# Interface mutations in a nanobody designed against a Microbacterium ester cyclase

Target, the ester cyclase from Microbacterium: MDPWEMHAWYAEYLEACNRHDLDAIRSFVDPDVRRAHLPGGIDAWMTGVVEVLDAFPDWQVRRIQLVAEDDRIAAHVRASGTHTGAFRGIRPTRRHVNVAEFSFLRLAGGRIAEFAGTTDHAALLAQLSD

Starting nanobody (VHH), 121 residues: EVKLVESGGGLVQPGGSLRLSCAASGRSISRYFLGWYRQTPGKQRDLVAGIEVFDYTVYGDSVKGRFTISRDNTKNTVYLQMNSLKPEDTAVYYCAALIYRGSLGRVQYYWGQGTQVTVSS

The predicted pose of the binder on its target:
Amino acid sequence: MDPWEMHAWYAEYLEACNRHDLDAIRSFVDPDVRRAHLPGGIDAWMTGVVEVLDAFPDWQVRRIQLVAEDDRIAAHVRASGTHTGAFRGIRPTRRHVNVAEFSFLRLAGGRIAEFAGTTDHAALLAQLSD
Amino acid sequence: EVKLVESGGGLVQPGGSLRLSCAASGRSISRYFLGWYRQTPGKQRDLVAGIEVFDYTVYGDSVKGRFTISRDNTKNTVYLQMNSLKPEDTAVYYCAALIYRGSLGRVQYYWGQGTQVTVSS
Repeated sequence: MDPWEMHAWYAEYLEACNRHDLDAIRSFVDPDVRRAHLPGGIDAWMTGVVEVLDAFPDWQVRRIQLVAEDDRIAAHVRASGTHTGAFRGIRPTRRHVNVAEFSFLRLAGGRIAEFAGTTDHAALLAQLSD
Repeated sequence: EVKLVESGGGLVQPGGSLRLSCAASGRSISRYFLGWYRQTPGKQRDLVAGIEVFDYTVYGDSVKGRFTISRDNTKNTVYLQMNSLKPEDTAVYYCAALIYRGSLGRVQYYWGQGTQVTVSS
């Protein structure tokens, strides 16, 4: 895919995420996806997705910036939701959270094959713990 | 299916301006990545300008600063304002709508019929 096509790909990936469509989300990820310093594979990926959606059923991700070059995407997004389910041992606080997320992806065959990113879990936990 | 119809092409002198329009029907353009491509005989279609769902724009290096892409979702129309035209801008210009189809595992293109732009003294 060229850079313009990769922008279109990312928009549909976010749309699937924002519909909370687990089957669609799974289809954007390589079953053997590699993650920097985290467990790889589609099962670990989907476990993380379910954990977030269970805790924040209104979770939404908005794209801020996207850079595509060769087979790689650098993405800056804002993610938000209301904490109404248990998350990382924290019982529901009903607080609204809004965090920046940065990621670097490599695509192969229209799927995420490599992922490295700062999911700002520290900022998220701080917003829930204060 | 989205259908695209270009208009606004024609003959213009170097340094002149043209405004291309692309009217869409069948589907709203609000979900599509939209672009203008151009093709000269014997060559592949090249991306001239693109505009995405949140109005981020891209331009080919040869047209940066001279061409402006825009859209009007209420009129279901995308535009290309072409200023400071040069003979090398002579081509057939195509409107395109793009969307990634997860079921197909690829980007799907919808093309207009093309409109000729000729820049000559």

The site is a largely helical surface where target Trp4, Trp9, Phe28, Ala8 and Ala11 offer nonpolar contacts alongside His7 and the charged Glu5 and Glu12. A nearby strand supplies target Arg63. Numbering is sequential along each chain and does not follow an antibody scheme.

In the starting binder, Phe33 of CDR1, Leu47 of the framework, and Glu52 and Val58 of CDR2 surround target Trp4. Binder Arg31 and Glu52 form salt bridges with target Glu12 and Arg63, respectively, while CDR3 meets the site through Ile99, Tyr100, Val107 and Tyr109.

All structures and binding effects described here are computed estimates, presumably reasonable but never measured. Each variant is built on the baseline, the best design up to that point, and compared with it. Mutations are always in the binder.

## Tyr109Trp

Computationally, the binder carrying Tyr109Trp binds far less favorably than the baseline. Tyr109 in CDR3 lies against target Glu5 and hydrogen-bonds to it, whereas the variant cannot be placed reliably on the target. The larger indole, with its donor in a different position, probably cannot reproduce that geometry.

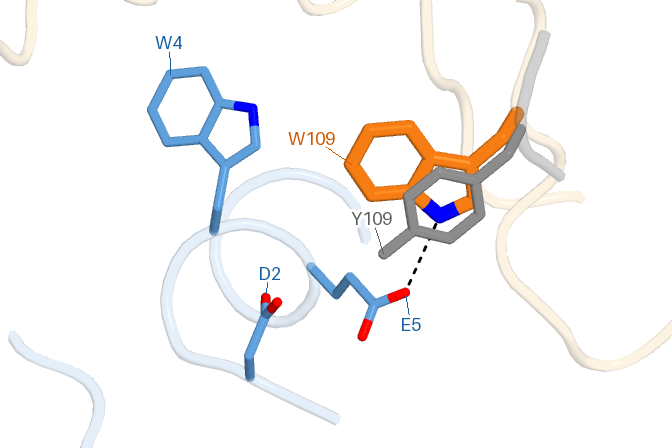
Tyr109Trp is shown near target Asp2, Trp4 and Glu5, with the old side chain in gray, the new one in orange and target residues in blue. Dashes in these pictures mark polar contacts in a single prediction; the text follows the consensus of the predictions, so the two can differ.

## Leu34Trp, Tyr100Phe and Tyr109Lys

The variant combining Leu34Trp, Tyr100Phe and Tyr109Lys is predicted to bind much worse than the baseline. Leu34 in CDR1 only grazes target Trp4, but Tyr100 and Tyr109 hydrogen-bond to the target's Gly110 backbone and Glu5, respectively. No dependable complex emerges, and the loss cannot be apportioned from this variant alone.

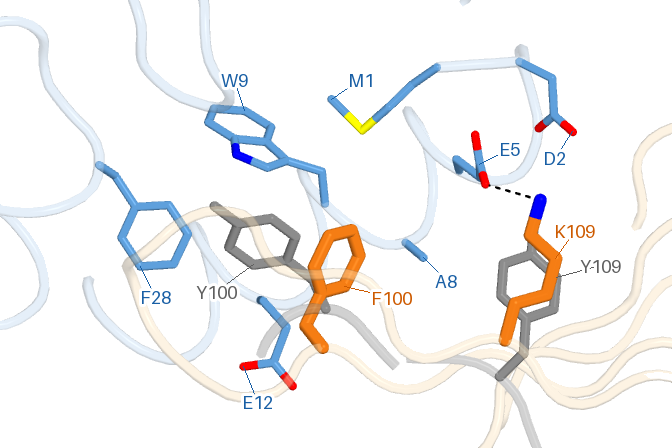
Tyr100Phe and Tyr109Lys are shown with target residues including Glu5, Trp9, Glu12 and Phe28.

## Tyr100Phe

The predicted effect of Tyr100Phe alone is to weaken binding greatly. Tyr100 in CDR3 rests against target Trp9, Glu12 and Phe28 and hydrogen-bonds to the backbone of target Gly110. Phenylalanine keeps the ring, yet the variant has no well-defined binding mode, suggesting that the hydroxyl helps to anchor the loop in this baseline.

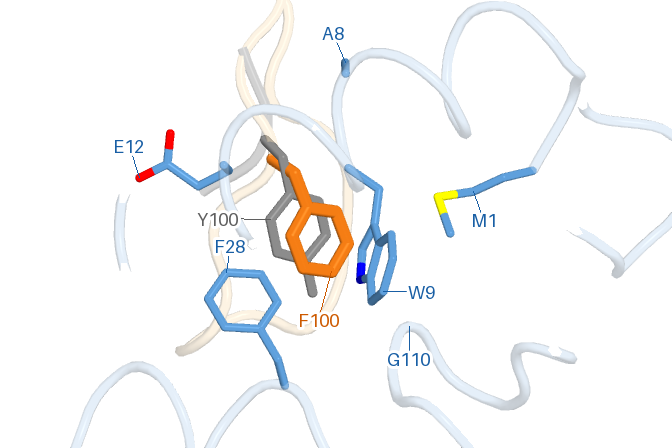
Tyr100Phe is shown among target Trp9, Glu12, Phe28 and Gly110.

## Phe54Tyr, Tyr100Phe and Tyr109Asn

Modelling places the combination of Phe54Tyr, Tyr100Phe and Tyr109Asn far below the baseline. Phe54 in CDR2 makes only marginal contact with target Arg63, while both tyrosines are well engaged, and the variant's placement is uncertain. Tyr100Phe is damaging enough by itself that little can be concluded about the other two mutations.

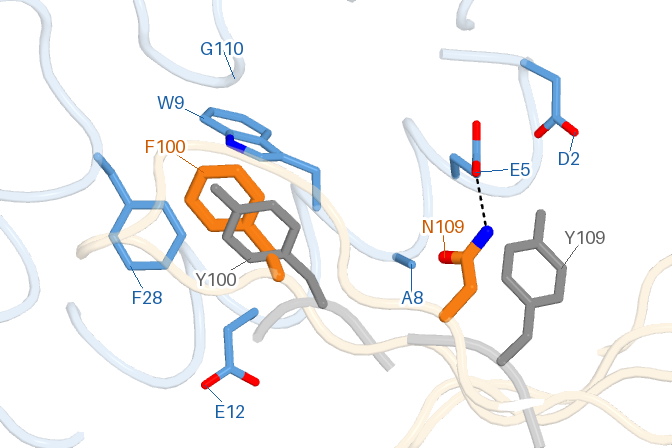
Tyr100Phe and Tyr109Asn appear beside target Glu5, Trp9, Glu12, Phe28 and Gly110.

## Leu98Pro

Leu98Pro is predicted to be strongly affinity-lowering. Leu98, near the start of CDR3, only brushes target Trp4, so its direct contact hardly explains why no convincing complex is found. Proline restricts the backbone and removes an amide hydrogen, which may distort the loop that presents binder Ile99 and Tyr100.

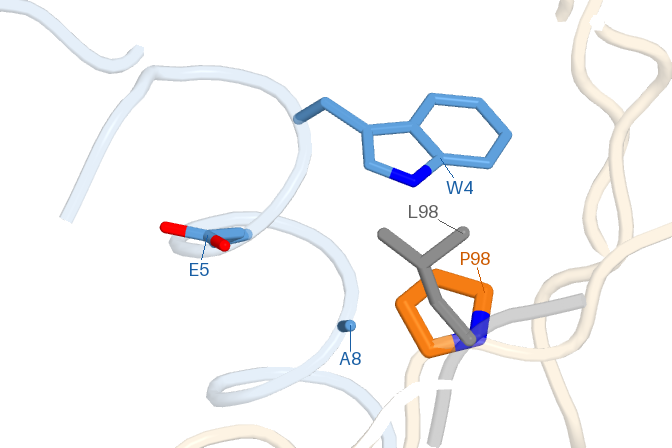
Leu98Pro is shown with target Trp4, Glu5 and Ala8.

## Arg31Thr

In the calculation, the binder carrying Arg31Thr compares very unfavorably with the baseline. Arg31 in CDR1 forms a salt bridge with target Glu12, and the variant has no reliable bound arrangement. Threonine is short and neutral, so loss of the charge pair is the likely cause.

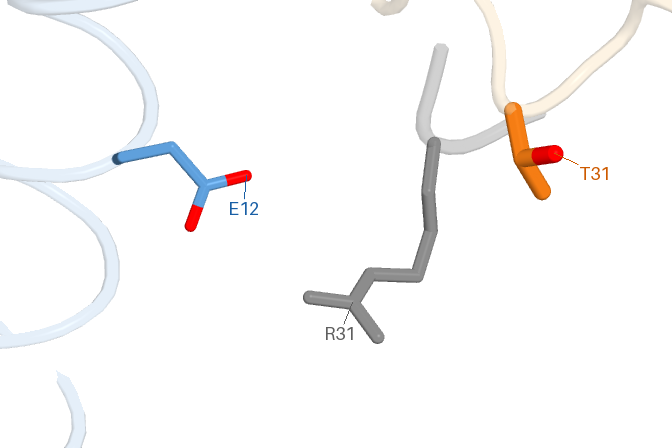
Arg31Thr is shown opposite target Glu12.

## Gly50Arg

Assessed against the baseline, the Gly50Arg variant has much worse predicted binding. Gly50 in CDR2 sits just within reach of target Trp4, which other binder residues already surround. The modelled complex is too uncertain to show new contacts, but a long, charged side chain plausibly crowds the space that the indole occupies.

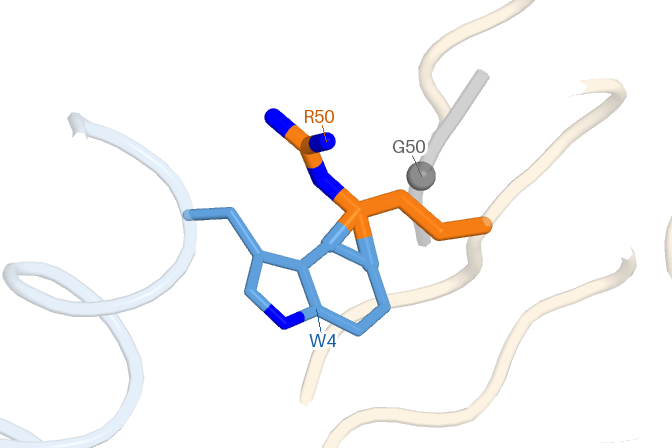
Gly50Arg is shown beside target Trp4.

## Glu52Met, Phe54Asp and Val58Ser

Together, Glu52Met, Phe54Asp and Val58Ser are expected to weaken binding severely. In the baseline CDR2, Glu52 and Val58 flank target Trp4, Glu52 pairs with target Arg63, and Phe54 skims the same arginine. The variant cannot be positioned with confidence. Losing the charge at 52 and the nonpolar surface at 58 could both contribute, although no mutation is isolated.

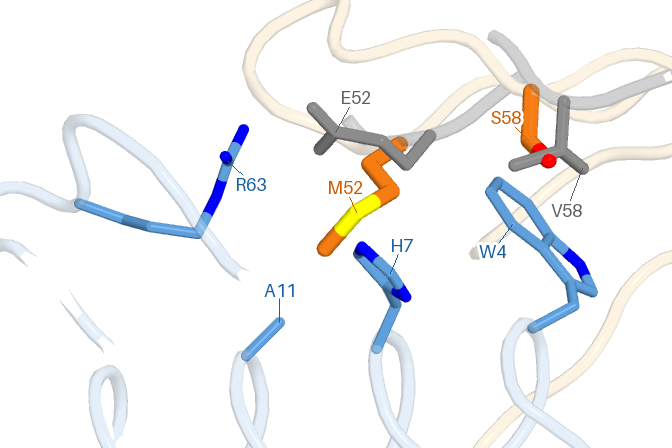
Glu52Met and Val58Ser are shown with target Trp4, His7, Ala11 and Arg63.

## Leu98Phe, Tyr100Lys and Val107Lys

The calculation ranks the variant with Leu98Phe, Tyr100Lys and Val107Lys far below the baseline. These CDR3 positions originally make a glancing contact with target Trp4, cover the target's Trp9 and Phe28 patch, and lie against target Glu5, respectively. No trustworthy complex results. Lysines might seem suited to the nearby target glutamates, but any attraction apparently fails to offset the combined changes in shape and packing.

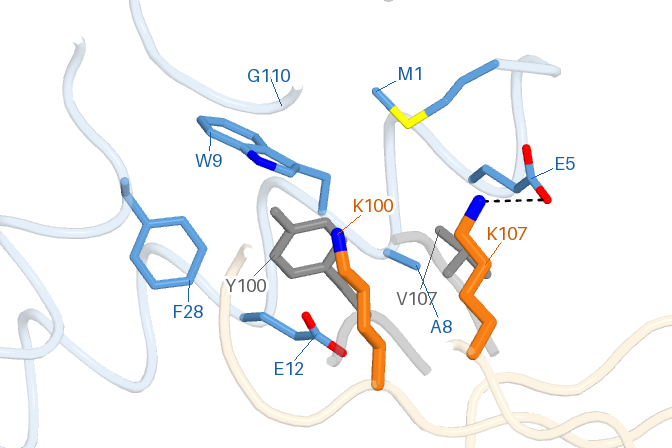
Tyr100Lys and Val107Lys are shown near target Glu5, Trp9, Glu12 and Phe28.

## Gly102Leu

Gly102Leu is predicted to be strongly affinity-enhancing. Gly102 in CDR3 has no persistent contact with the target, whereas leucine reaches target Ala24, Ser27 and Phe28. The gain probably comes from burying this mostly nonpolar helical surface, which extends the patch already covered by binder Tyr100.

The variant becomes the baseline. In it, Tyr100 lies against target Met1, Trp9, Glu12 and Phe28, and its hydrogen bond to target Gly110 is no longer seen.

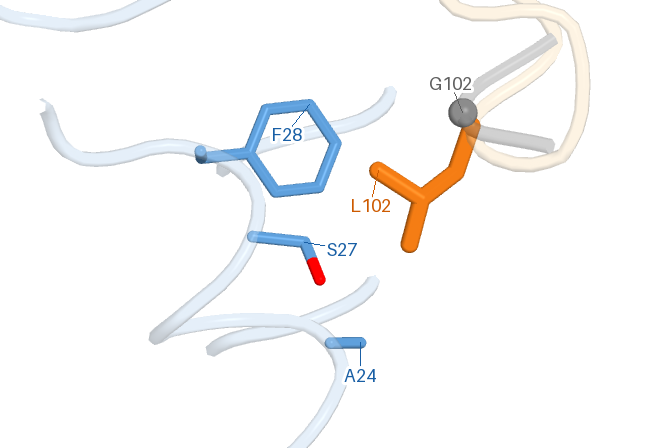
Gly102Leu is shown with target Ala24, Ser27 and Phe28.

## Tyr100Ala

Computationally, the binder carrying Tyr100Ala binds far less favorably than the new baseline. Alanine removes the ring that spans target Met1, Trp9, Glu12 and Phe28, and no credible binding mode remains. Even with Leu102 nearby, the binder seems to depend on filling this space.

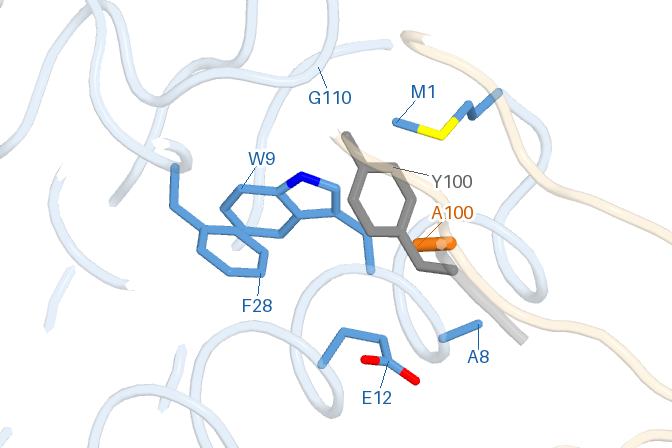
Tyr100Ala is shown among target Met1, Trp9, Glu12 and Phe28.

## Arg31Tyr

The Arg31Tyr variant is predicted to bind worse than the baseline. The salt bridge to target Glu12 disappears, and tyrosine finds no lasting contact in its place. Together with the threonine result, this suggests that the position needs a positive charge with enough reach, which bulk alone cannot replace.

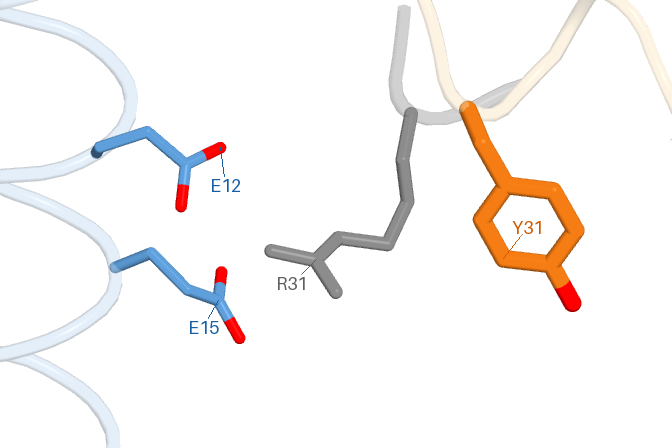
Arg31Tyr is shown near target Glu12 and Glu15.

## Gly50Asn, Phe54Val and Tyr100Phe

The modelled effect of Gly50Asn, Phe54Val and Tyr100Phe together is to weaken binding. Asn50 presses against target Trp4, which glycine scarcely reaches, and binder Leu98 gains contact with that indole while Leu47 and Val58 lose it. Val54 lightly touches target Arg63, whereas Phe54 has no regular partner in this baseline. Phe100 keeps the packing partners of tyrosine.

The rearrangement around target Trp4 may be costly, but the three effects are not separable. Phe100 is at least compatible with a defined complex here, possibly because Leu102 gives the loop further support.

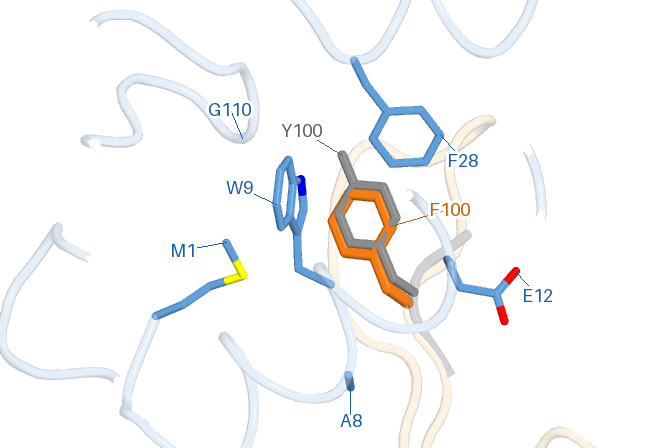
Tyr100Phe is shown with target Met1, Trp9, Glu12, Phe28 and Gly110.

## Tyr109Phe

Modelling of Tyr109Phe against the target places it below the baseline. The ring still rests on target Glu5, but the hydrogen bond is gone. Because the packing survives, the comparison points to the hydroxyl as a useful donor to the carboxylate.

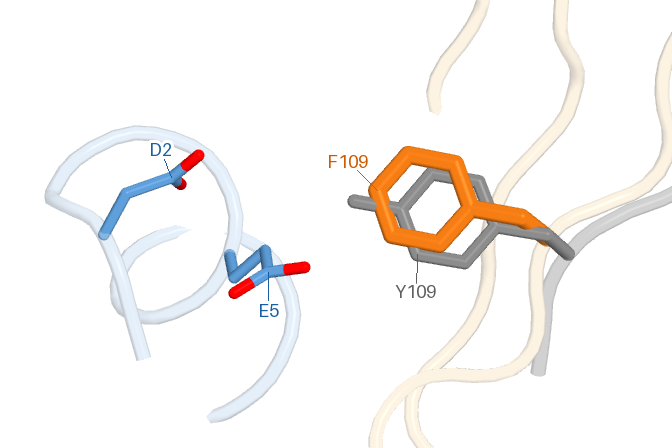
Tyr109Phe is shown beside target Asp2 and Glu5.

## Val107Tyr

Val107Tyr is computed to be strongly affinity-lowering. Val107 in CDR3 makes a compact contact with target Glu5, and the variant has no dependable orientation on the target. There is probably too little room against this helix for a much larger aromatic side chain.

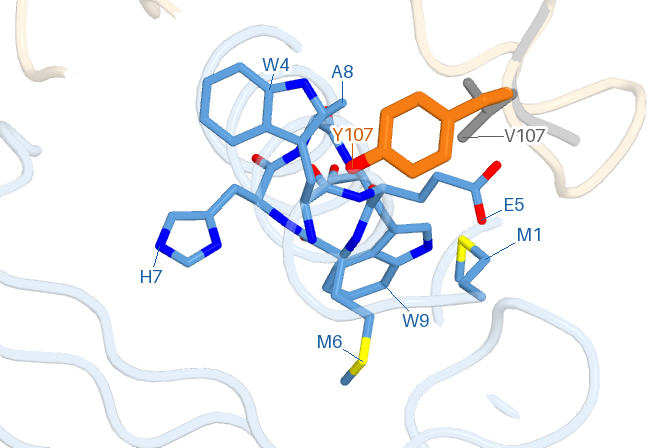
The Val107Tyr variant is laid onto the baseline's pose, with target Met1 and Trp4 through Trp9 drawn.

## Tyr100Trp

In the calculation, the binder carrying Tyr100Trp compares very unfavorably with the baseline. Tryptophan retains contact with target Met1, Trp9, Glu12 and Phe28 and adds target Gly110, so the contacts do not explain the loss. A strained fit of the larger ring is one possibility, since touching more of the target need not mean fitting it better.

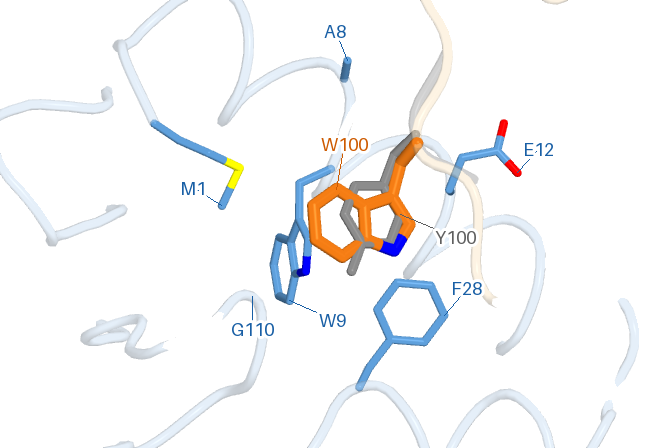
Tyr100Trp is shown among target Met1, Trp9, Glu12, Phe28 and Gly110.

## Phe54Glu

Assessed against the baseline, the Phe54Glu variant has better predicted binding. Phe54 has no steady partner on the target, while Glu54 comes just within reach of target Arg63. Binder Leu98 also gains contact with target Trp4.

No salt bridge is seen for Glu54, so the benefit may reflect looser attraction to the arginine or removal of an unused hydrophobic ring. The earlier acidic substitution, Phe54Asp, accompanies two other mutations and does not test this idea. Phe54Glu joins Gly102Leu in the baseline.

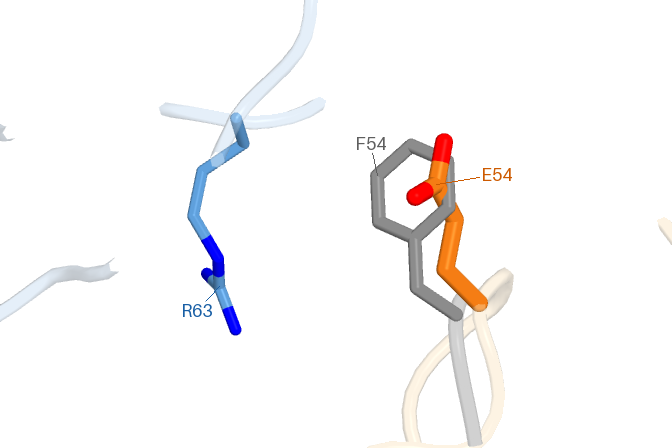
Phe54Glu is shown near target Arg63.

## Phe33Gln, Glu52Asp and Tyr56Thr

The predicted effect of Phe33Gln, Glu52Asp and Tyr56Thr together is to strengthen binding. In CDR1, Gln33 keeps the contacts of phenylalanine with target Trp4, His7 and Ala8, gives up target Ala11, and adds hydrogen bonds to the target backbone at Trp4 and Ala8. In CDR2, Asp52 preserves the packing against target Trp4 and the salt bridge to target Arg63, and hydrogen-bonds to target His7, which glutamate simply rests against. Tyr56 lies along target Arg63 and hydrogen-bonds to the backbone of target Ile64, whereas Thr56 hydrogen-bonds to the arginine itself.

Elsewhere, binder Val53 now meets target Ala11 and binder Glu54 settles against target Arg63, while binder Leu98 loses its contact with target Trp4. Smaller polar side chains may allow a closer fit with better hydrogen bonding, although no single mutation can be credited. All three are carried forward.

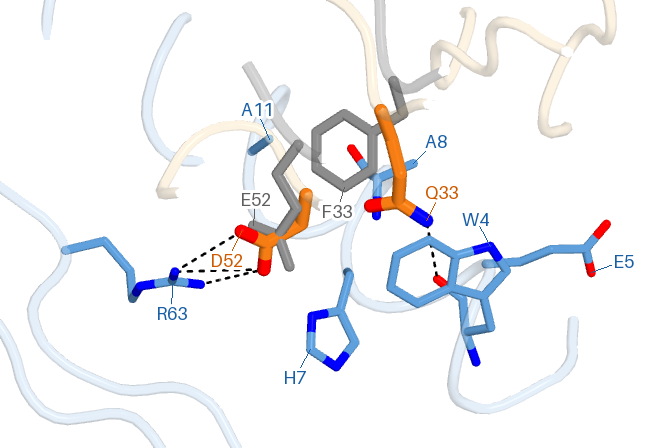
Phe33Gln and Glu52Asp are shown with target Trp4, His7, Ala8, Ala11 and Arg63.

## Final design and preferences of the site

The best design in the series carries Phe33Gln, Glu52Asp, Phe54Glu, Tyr56Thr and Gly102Leu. Its predicted binding is far better than that of the starting nanobody, and its interface is modelled with confidence.

Final sequence: EVKLVESGGGLVQPGGSLRLSCAASGRSISRYQLGWYRQTPGKQRDLVAGIDVEDTTVYGDSVKGRFTISRDNTKNTVYLQMNSLKPEDTAVYYCAALIYRLSLGRVQYYWGQGTQVTVSS

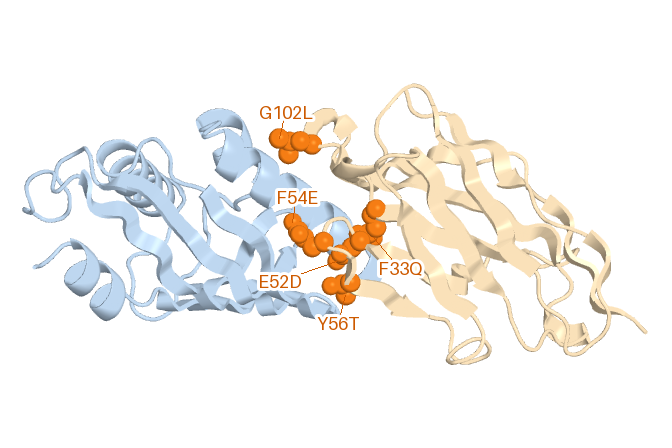
The whole final complex is shown with the target in pale blue, the binder in pale orange and the side chains that differ from the start as orange spheres.

The predictions favor a CDR3 that covers the target's nonpolar patch, with tyrosine at 100 against target Trp9 and Phe28 and leucine at 102 extending to target Ala24 and Ser27. They also favor specific partners for the acidic residues of the first helix: binder Arg31 for target Glu12, and the hydroxyl of binder Tyr109, beside a compact Val107, for target Glu5.

Around target Trp4, the preferred binder keeps nonpolar Leu47 and Val58 and leaves room with Gly50. Gln33, Asp52 and Thr56, supported as a set, supply polar partners for the target's helix backbone, His7 and Arg63, and Glu54 adds negative charge near that arginine.

The predictions disfavor either shrinking or enlarging binder Tyr100, replacing Tyr109 even with another aromatic residue, and removing the charge at 31. They also argue against bulky side chains at binder positions 50 and 107 and against proline at 98.